# Side-chain swaps in a minibinder against an IS200/IS605 family transposase

A tryptophan set in a loop was the most distinctive residue of the site examined on this IS200/IS605 family transposase from Pseudomonadota. The site also included a helical face bearing a histidine and a tyrosine, and was rich in lysine and arginine.

The target sequence was: MEDYKRGSHTVWDCKYHLVWTTKYRYQVLGGDVGLRCRALLREIAMSKEMIIYAGSINRDHVHMLIGIPPQLSVSRAVQYLKGKSSHKLLSEFRALKKRYWGQHLWARGYWVASSGNVTDDVWKEYIKNQTPPEPDDDFEVVSIGRTADRSGFEP

The starting design, a helical minibinder of 88 residues, was: MEKELEKFFSKKEAKKLAKLIKKAEKKLAKEDEESLEFQKIDIEFALEAFKKRKLSDEEKVEAIVDGLDMYGVEVPEEEEEEIEELNQ

Co-folded model of the target and the binder:
Amino acid sequence: MEDYKRGSHTVWDCKYHLVWTTKYRYQVLGGDVGLRCRALLREIAMSKEMIIYAGSINRDHVHMLIGIPPQLSVSRAVQYLKGKSSHKLLSEFRALKKRYWGQHLWARGYWVASSGNVTDDVWKEYIKNQTPPEPDDDFEVVSIGRTADRSGFEP
Amino acid sequence: MEKELEKFFSKKEAKKLAKLIKKAEKKLAKEDEESLEFQKIDIEFALEAFKKRKLSDEEKVEAIVDGLDMYGVEVPEEEEEEIEELNQ
Repeated sequence: MEDYKRGSHTVWDCKYHLVWTTKYRYQVLGGDVGLRCRALLREIAMSKEMIIYAGSINRDHVHMLIGIPPQLSVSRAVQYLKGKSSHKLLSEFRALKKRYWGQHLWARGYWVASSGNVTDDVWKEYIKNQTPPEPDDDFEVVSIGRTADRSGFEP
Repeated sequence: MEKELEKFFSKKEAKKLAKLIKKAEKKLAKEDEESLEFQKIDIEFALEAFKKRKLSDEEKVEAIVDGLDMYGVEVPEEEEEEIEELNQ
């Protein structure tokens, strides 16, 4: 009898847990990026008559409990959420755009299950099995000139 | 589109990728004009990124295919591997 029933008197409850990760599992969704990501996902969901009941933006993944209307497939809903959010986030955050080459924020695919059949272990294992974080960048030259003997460099 | 892809891919690869891109554009044009516009911009940006970075053929194909997946054209992993092999 949740919020979903009030508008259409439908007899079904189409709530889903959705999880997807950043491409390469880079931990880029903190701070302003995370706040903007949340706002964008809310806007996109509203525009397609989806309802976000709960969720979290973690540094390398998104988890939502979301209602998807029956005329919209889960796969299409995810494509709107991921595609539009990736484009807008990369266009708005230059550092993010540079790190992803301005290509794509999200890894391919997603995990979904209907509400009521979810344990945390199942979707957490999905996340663990995505591409692990890349090593950071190339060799750094530590500025040794200020204190000649910095160990962070030579081995 | 096909000619722009030939700057970064073999003729066979470019032809197949262009066909997939056109399929996605036709789908999005019927379903969501904003997503169509975003896909076009994202592809142009990927091609620009290819000019600036040393990417393997596999990485370049992946970039295009991941973009198509974002916008509703799924490319099975086996088909992606076939496209990558056309460049060899």

All structures and binding outcomes described here came from computational prediction, and none was measured experimentally. Each mutant was made from, and compared with, the best design up to that point, called the parent sequence. Residues of the transposase are marked as the target's throughout; all others belong to the binder.

## 1. D66E

In helix 4, D66 formed salt bridges with target K23 and R108. Lengthening it to glutamate was predicted to weaken binding, and the swap was dropped. E66 kept the bridge to target K23 and gained a hydrogen bond to target H104, but lay against target R108 without pairing with its charge. The extra methylene probably carried the carboxylate out of position.

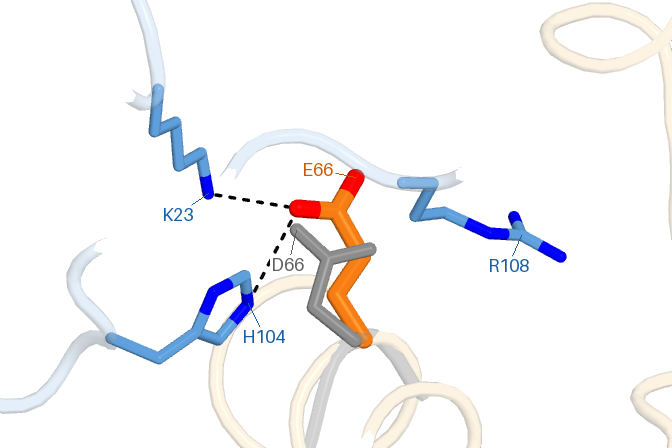
D66E beside target K23, H104 and R108, with the old side chain in gray, the new one in orange and target residues in blue. Each close-up shows one of several predicted models, with close polar atoms joined by dashes; some don't hold up in repeat predictions, and the text doesn't count them.

## 2. F38H, I41Q, M70R and Y71S

F38 rested on target K84, H87 and K88, and I41 on target H87. M70 lay against target K82, G83, S86, H104 and W106, while Y71 hydrogen-bonded to the backbone of target G83. The mutant underperformed severely in silico.

Q41 and R70 made new hydrogen bonds, but H38 lost target K84, R70 gave up most of the methionine's packing, and S71 scarcely reached the target. Lost packing was a plausible cause, although no single swap could be blamed.

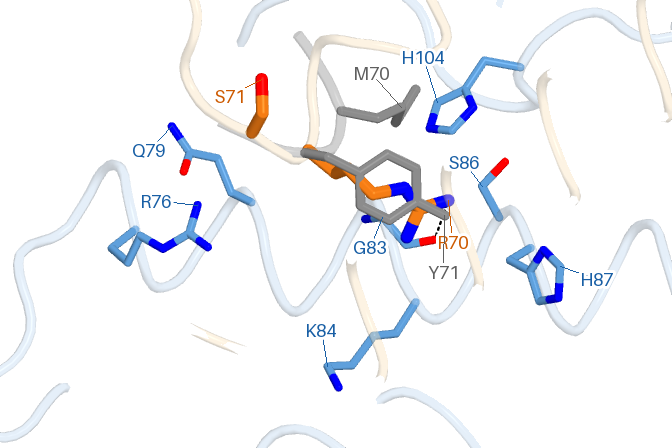
M70R and Y71S among target R76, Q79, G83, S86 and H104.

## 3. F50P, D69N and E80N

F50 had no stable target contact, D69 leaned on target R108, and E80 formed a salt bridge with that arginine. Together, the swaps were predicted to weaken binding greatly. N69 only grazed target Q79 and R108, and N80 lost the bridge. P50 made no lasting contact, but proline lacks a backbone amide hydrogen and may have disturbed helix 3.

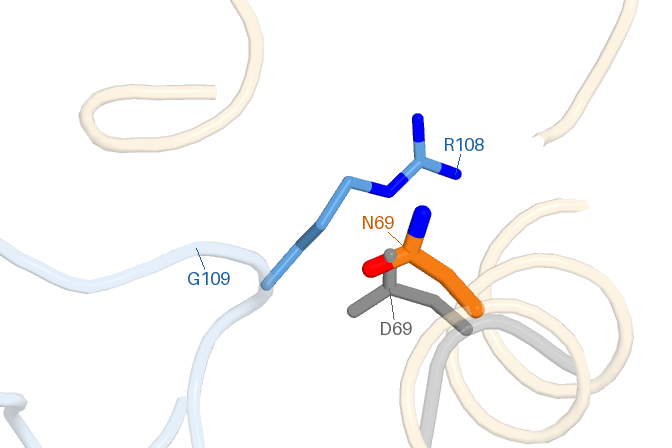
D69N next to target R108 and G109.

## 4. F38Y, I41E and D69N

F38 covered target K84, H87 and K88, I41 touched target H87, and D69 touched target R108. This mutant outperformed the starting design in silico and became the parent sequence.

Y38 and N69 preserved the earlier packing, and E41 added a hydrogen bond to target H87. Keeping an aromatic ring while giving the histidine a polar partner may have helped, though this comparison alone could not divide the credit.

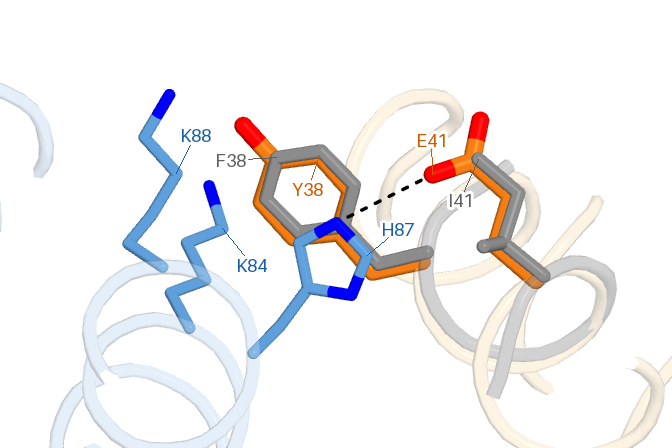
F38Y and I41E facing target K84, H87 and K88.

## 5. E2N, D32N, E59D and G72S

From a loop, D32 bridged target K48 and K84 and rested against target Y80. E59 and G72 merely brushed target W101 and Q79, respectively, and E2 had no regular partner. Predicted binding weakened sharply, and the swaps were discarded.

The mutant could not be placed reliably on the target, so its contacts were unknown. Neutralizing D32 was the most obvious suspect, since only that swap removed a charge paired with the target.

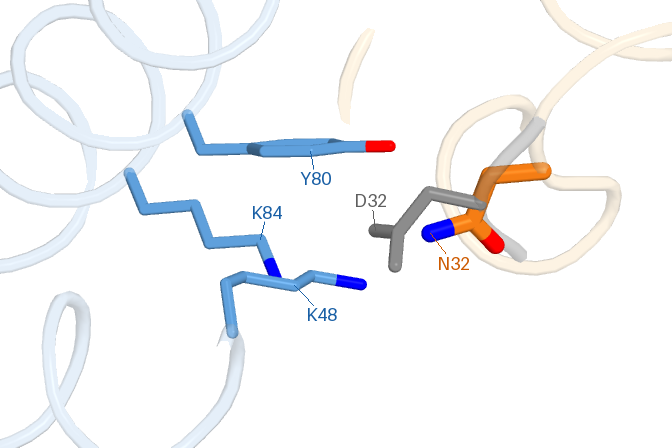
D32N, overlaid on the earlier design's pose, with target K48, Y80 and K84.

## 6. N69D

N69, which lay against target R108, was returned to aspartate. The reversion underperformed in silico, so asparagine stayed, and it had probably contributed to the gain in mutant 4.

D69 still touched target R108. Elsewhere, D66 gained packing with target H104, while E31 and D42 lost theirs with target R76 and H104, respectively. These shifts did not clearly explain the preference, but an acid beside an arginine was evidently no automatic advantage.

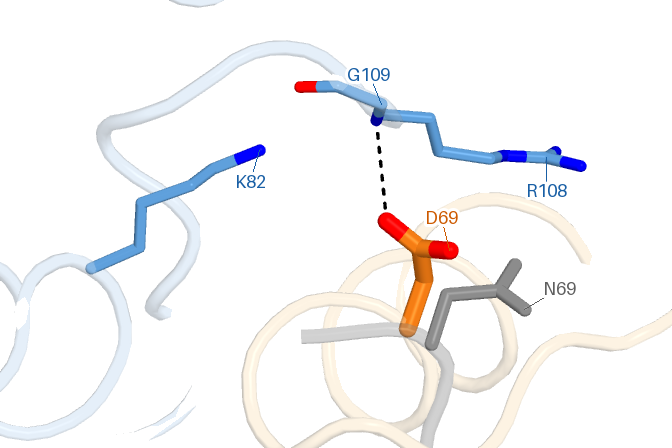
N69D near target K82, R108 and G109.

## 7. Q39F

Q39, in helix 3, had no persistent contact with the target. Its replacement by phenylalanine was predicted to strengthen binding and was carried forward. F39 had no such contact either, leaving the gain unexplained by the interface. The ring may have improved packing within the binder.

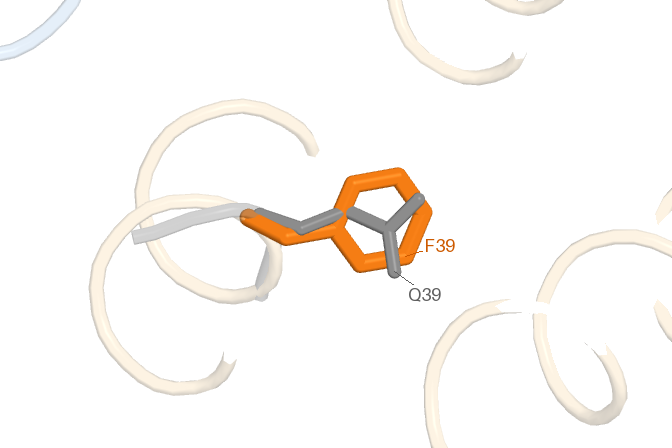
Q39F, with no target residue near enough to be drawn.

## 8. D57N

D57 sat in helix 4 without a regular target partner. Swapping it for asparagine left predicted binding essentially unchanged, and the parent sequence was kept. N57 was likewise unengaged, suggesting that charge mattered little at this position.

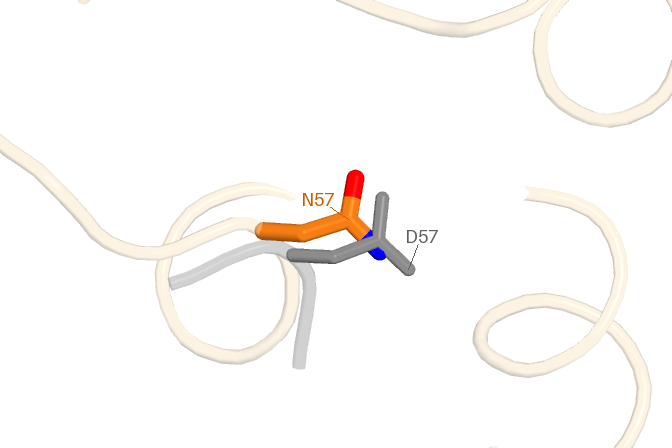
D57N, with no target residue within drawing range.

## 9. D32W

Tryptophan replaced the loop aspartate that paired with target K48 and K84 and touched target Y80. In silico, the mutant underperformed by a wide margin.

W32 lay against target K48 and Y80 but could form no salt bridges. K27 also lost its hydrogen bond to target Q79, and E34 its packing against target K84. Bulk apparently could not substitute for a negative charge between the lysines.

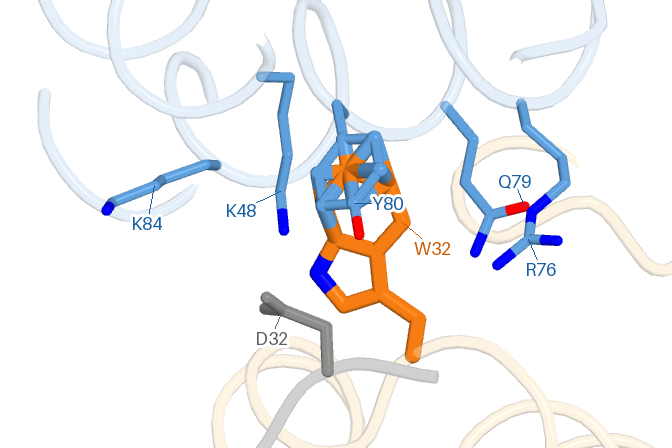
D32W with target K48, R76, Q79, Y80 and K84.

## 10. G72S

The loop residue G72 made only glancing contact with target Q79. With serine there, the design performed about as well in silico as the parent sequence, which was retained. S72 remained marginal, and target Q79 gained a backbone hydrogen bond with N69 while losing its bond with K27, perhaps an even exchange. G72S alone was therefore unlikely to account for mutant 5.

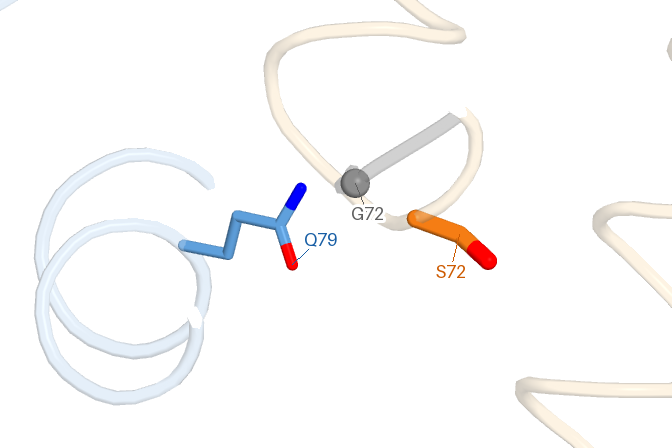
G72S beside target Q79.

## 11. K27E, D32N, D42E and E62D

K27 hydrogen-bonded to target Q79, and D32 bridged target K48 and K84. D42 hydrogen-bonded to target H87 and touched target H104, while E62 paired with target K23. The combination was predicted to weaken binding drastically.

No trustworthy arrangement of the complex emerged. D32N again fell under suspicion, although the reversed charge at 27 and the altered reach of the acids at 42 and 62 could also have contributed.

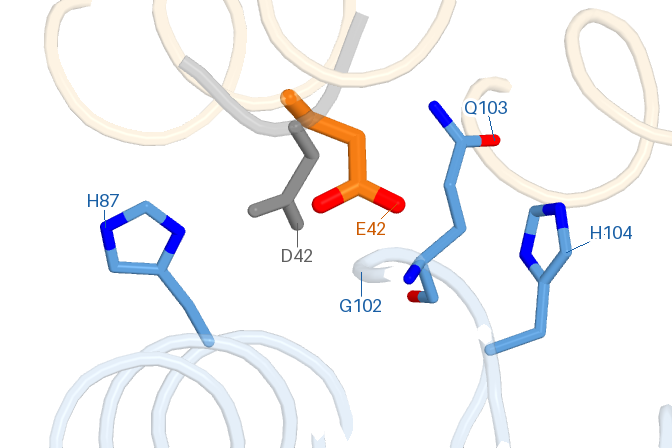
D42E near target H87, G102, Q103 and H104.

## 12. S35N, E41K, D66T and N69F

E41 hydrogen-bonded to target H87, and D66 bridged target K23 and R108. S35 lightly touched target Y80 and K84, and in this parent sequence N69 only skimmed target R108. The mutant fell far behind in silico.

Its position on the target was too uncertain for contacts to be read. Removing two acids and adding a lysine plausibly made the binder a poorer match for so basic a surface.

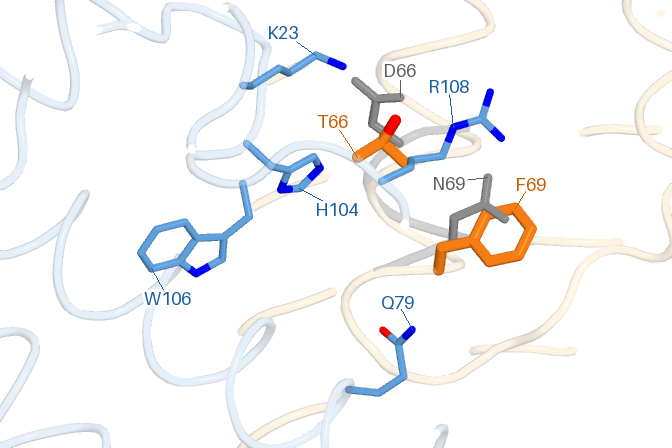
D66T and N69F with target K23, Q79, H104, W106 and R108.

## 13. K27E, Y38D and F45D

K27 hydrogen-bonded to target Q79, Y38 spanned target K84, H87 and K88, and F45 rested on target K97. Making all three acidic was predicted to weaken binding markedly.

D38 hydrogen-bonded to target H87 and D45 formed a salt bridge with target K97, but D38 no longer covered the lysines and E27 had no stable partner. D32 and E34 also lost packing, and Y71 its bond to the backbone of target G83. Added negative charge seemingly could not compensate for the missing aromatic surface, although the swaps were not separated.

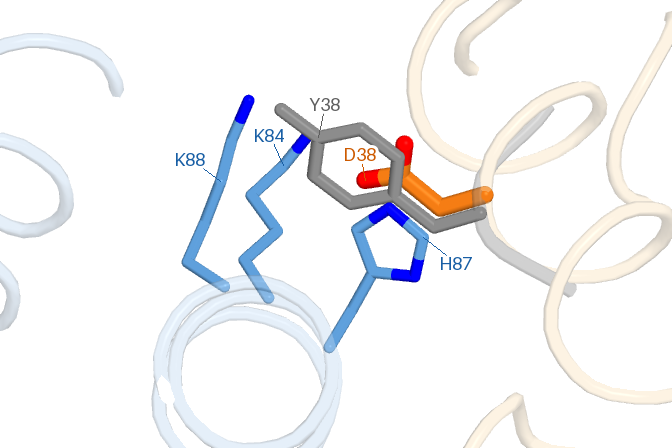
Y38D opposite target K84, H87 and K88.

## 14. Y38R

Here arginine alone replaced the tyrosine lying across target K84, H87 and K88. The mutant underperformed heavily in silico. R38 still touched target K84 and H87, but brought its positive charge close to that lysine. D32 lost its bridges to target K48 and K84, and K27 its bond to target Q79, suggesting that repulsion had unsettled the neighboring interface.

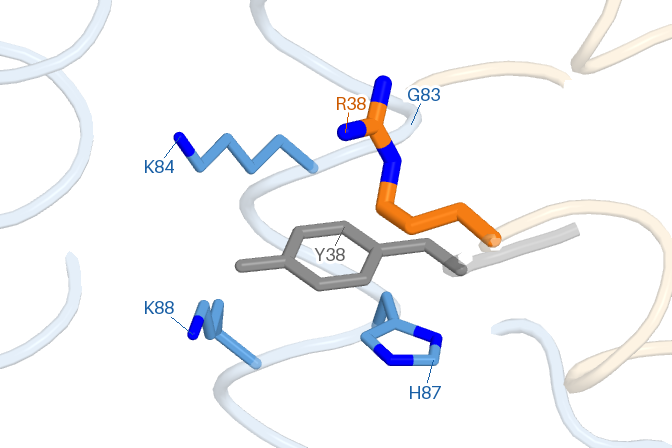
Y38R with target G83, K84, H87 and K88.

## 15. D66K

This swap reversed the charge of D66, the partner of target K23 and R108. A large weakening of binding was predicted. K66 lay against target H104, close to both basic residues, and D42 lost its packing with that histidine. Attraction had probably become repulsion. Taken with mutant 1, the result suggested that both charge and length mattered here.

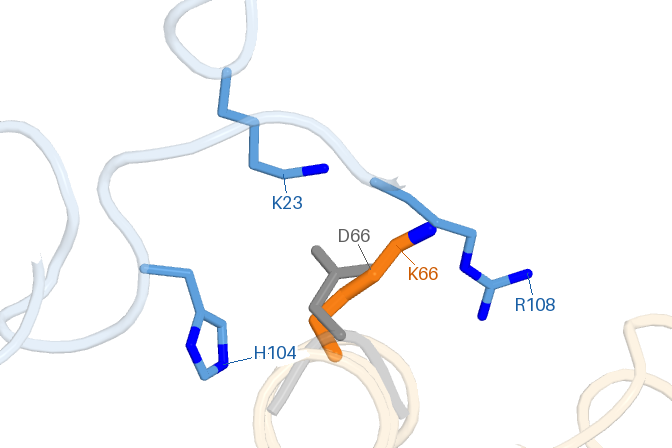
D66K beside target K23, H104 and R108.

## 16. E80D

E80 reached from helix 5 to form a salt bridge with target R108. The aspartate mutant underperformed in silico, so glutamate was kept. D80 made no lasting target contact, presumably because it was too short. The same target arginine thus appeared to favor a longer acid at 80 and a shorter one at 66.

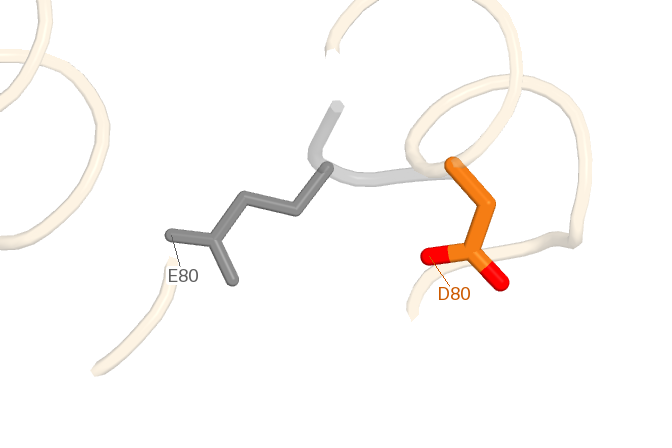
E80D, with the old binder overlaid on the new pose and no target residue close enough to be drawn.

## 17. A24L, K27M, L55P and E84L

K27 hydrogen-bonded to target Q79 and L55 leaned on target W101, whereas A24 and E84 had no consistent target contacts. These swaps were together predicted to strengthen binding, and all entered the parent sequence.

M27 gave up the hydrogen bond and only brushed target R76, while L24 and L84 remained unengaged. P55 kept the contact with target W101 from a loop, where proline is generally better tolerated than within a helix. F50 now met that tryptophan too, and D42 and F45 reached target Q103, although D42 left target H104. Helix 3 may have settled more closely against the target loop, but no individual swap could be credited.

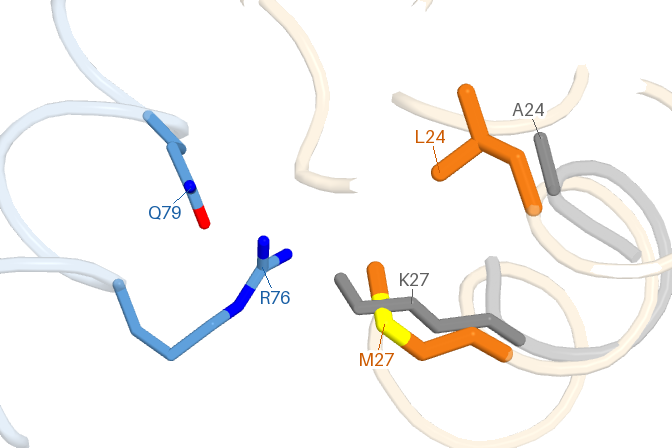
K27M and A24L near target R76 and Q79.

## 18. E41D, V65R and E80Y

E41 hydrogen-bonded to target H87, V65 lay against target R108, and E80 paired with that arginine. The mutant underperformed in silico and was set aside.

D41 touched the histidine without a hydrogen bond, R65 placed a positive charge beside target R108, and the tyrosine at 80 had no stable target contact. D42 and F45 shifted away from target Q103, and D66 lost a hydrogen bond to target H104. Both the shorter reach at 41 and the poorer charge balance around the arginine were plausible causes.

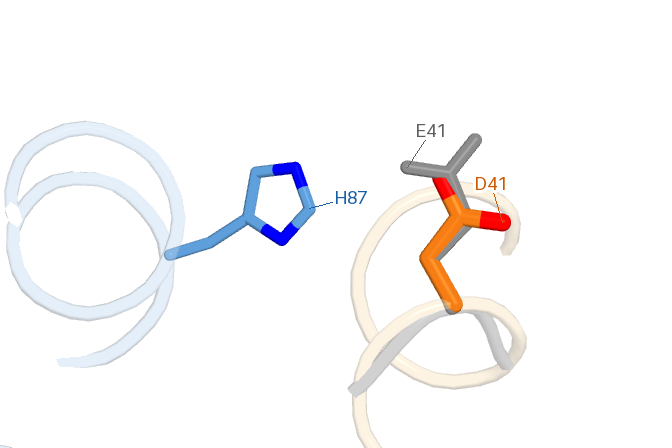
E41D facing target H87.

## The final design and the preferences of the site

Mutant 17 was the best design overall and far outperformed the start in silico, with a confidently predicted interface. It carried A24L, K27M, F38Y, Q39F, I41E, L55P, D69N and E84L.

Its sequence was: MEKELEKFFSKKEAKKLAKLIKKLEKMLAKEDEESLEYFKEDIEFALEAFKKRKPSDEEKVEAIVDGLNMYGVEVPEEEEEEILELNQ

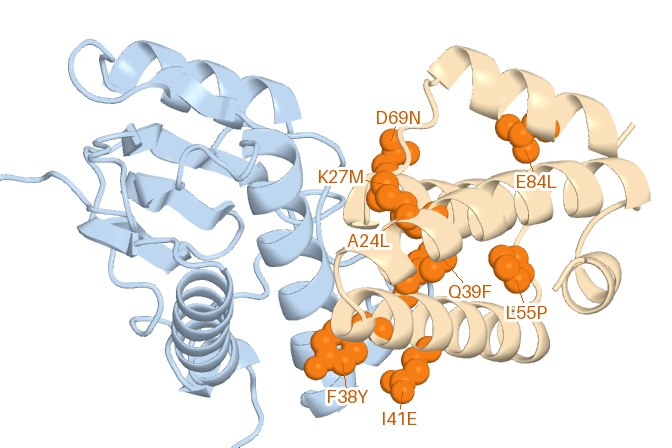
The final complex, with the target in pale blue, the binder in pale orange and side chains that differ from the start as orange spheres.

The predictions favored acids of suitable length at specific positions: aspartate at 32 between target K48 and K84, aspartate at 66 between target K23 and R108, and glutamate at 80 reaching target R108. E41 and D42 supplied hydrogen bonds to target H87, though neither was tested alone. At 69, neutral asparagine was preferred to aspartate.

The favored designs also kept broad packing surfaces: an aromatic ring at 38 across target K84, H87 and K88, F45 on target K97, and M70 and Y71 over target G83. In the final model, A49, F50, R53 and P55 gathered around target W101. Apart from position 38, support for these came from combined swaps or modelled contacts alone. Phenylalanine at 39 was favored without any stable target contact.

The predictions disfavored positive charge beside the target's basic residues, clearly at 38 and 66 and possibly at 65. They also went against removing or resizing the acids tested singly at 32, 66 and 80 and, less certainly, against trading large packing residues for polar ones or placing proline within helix 3.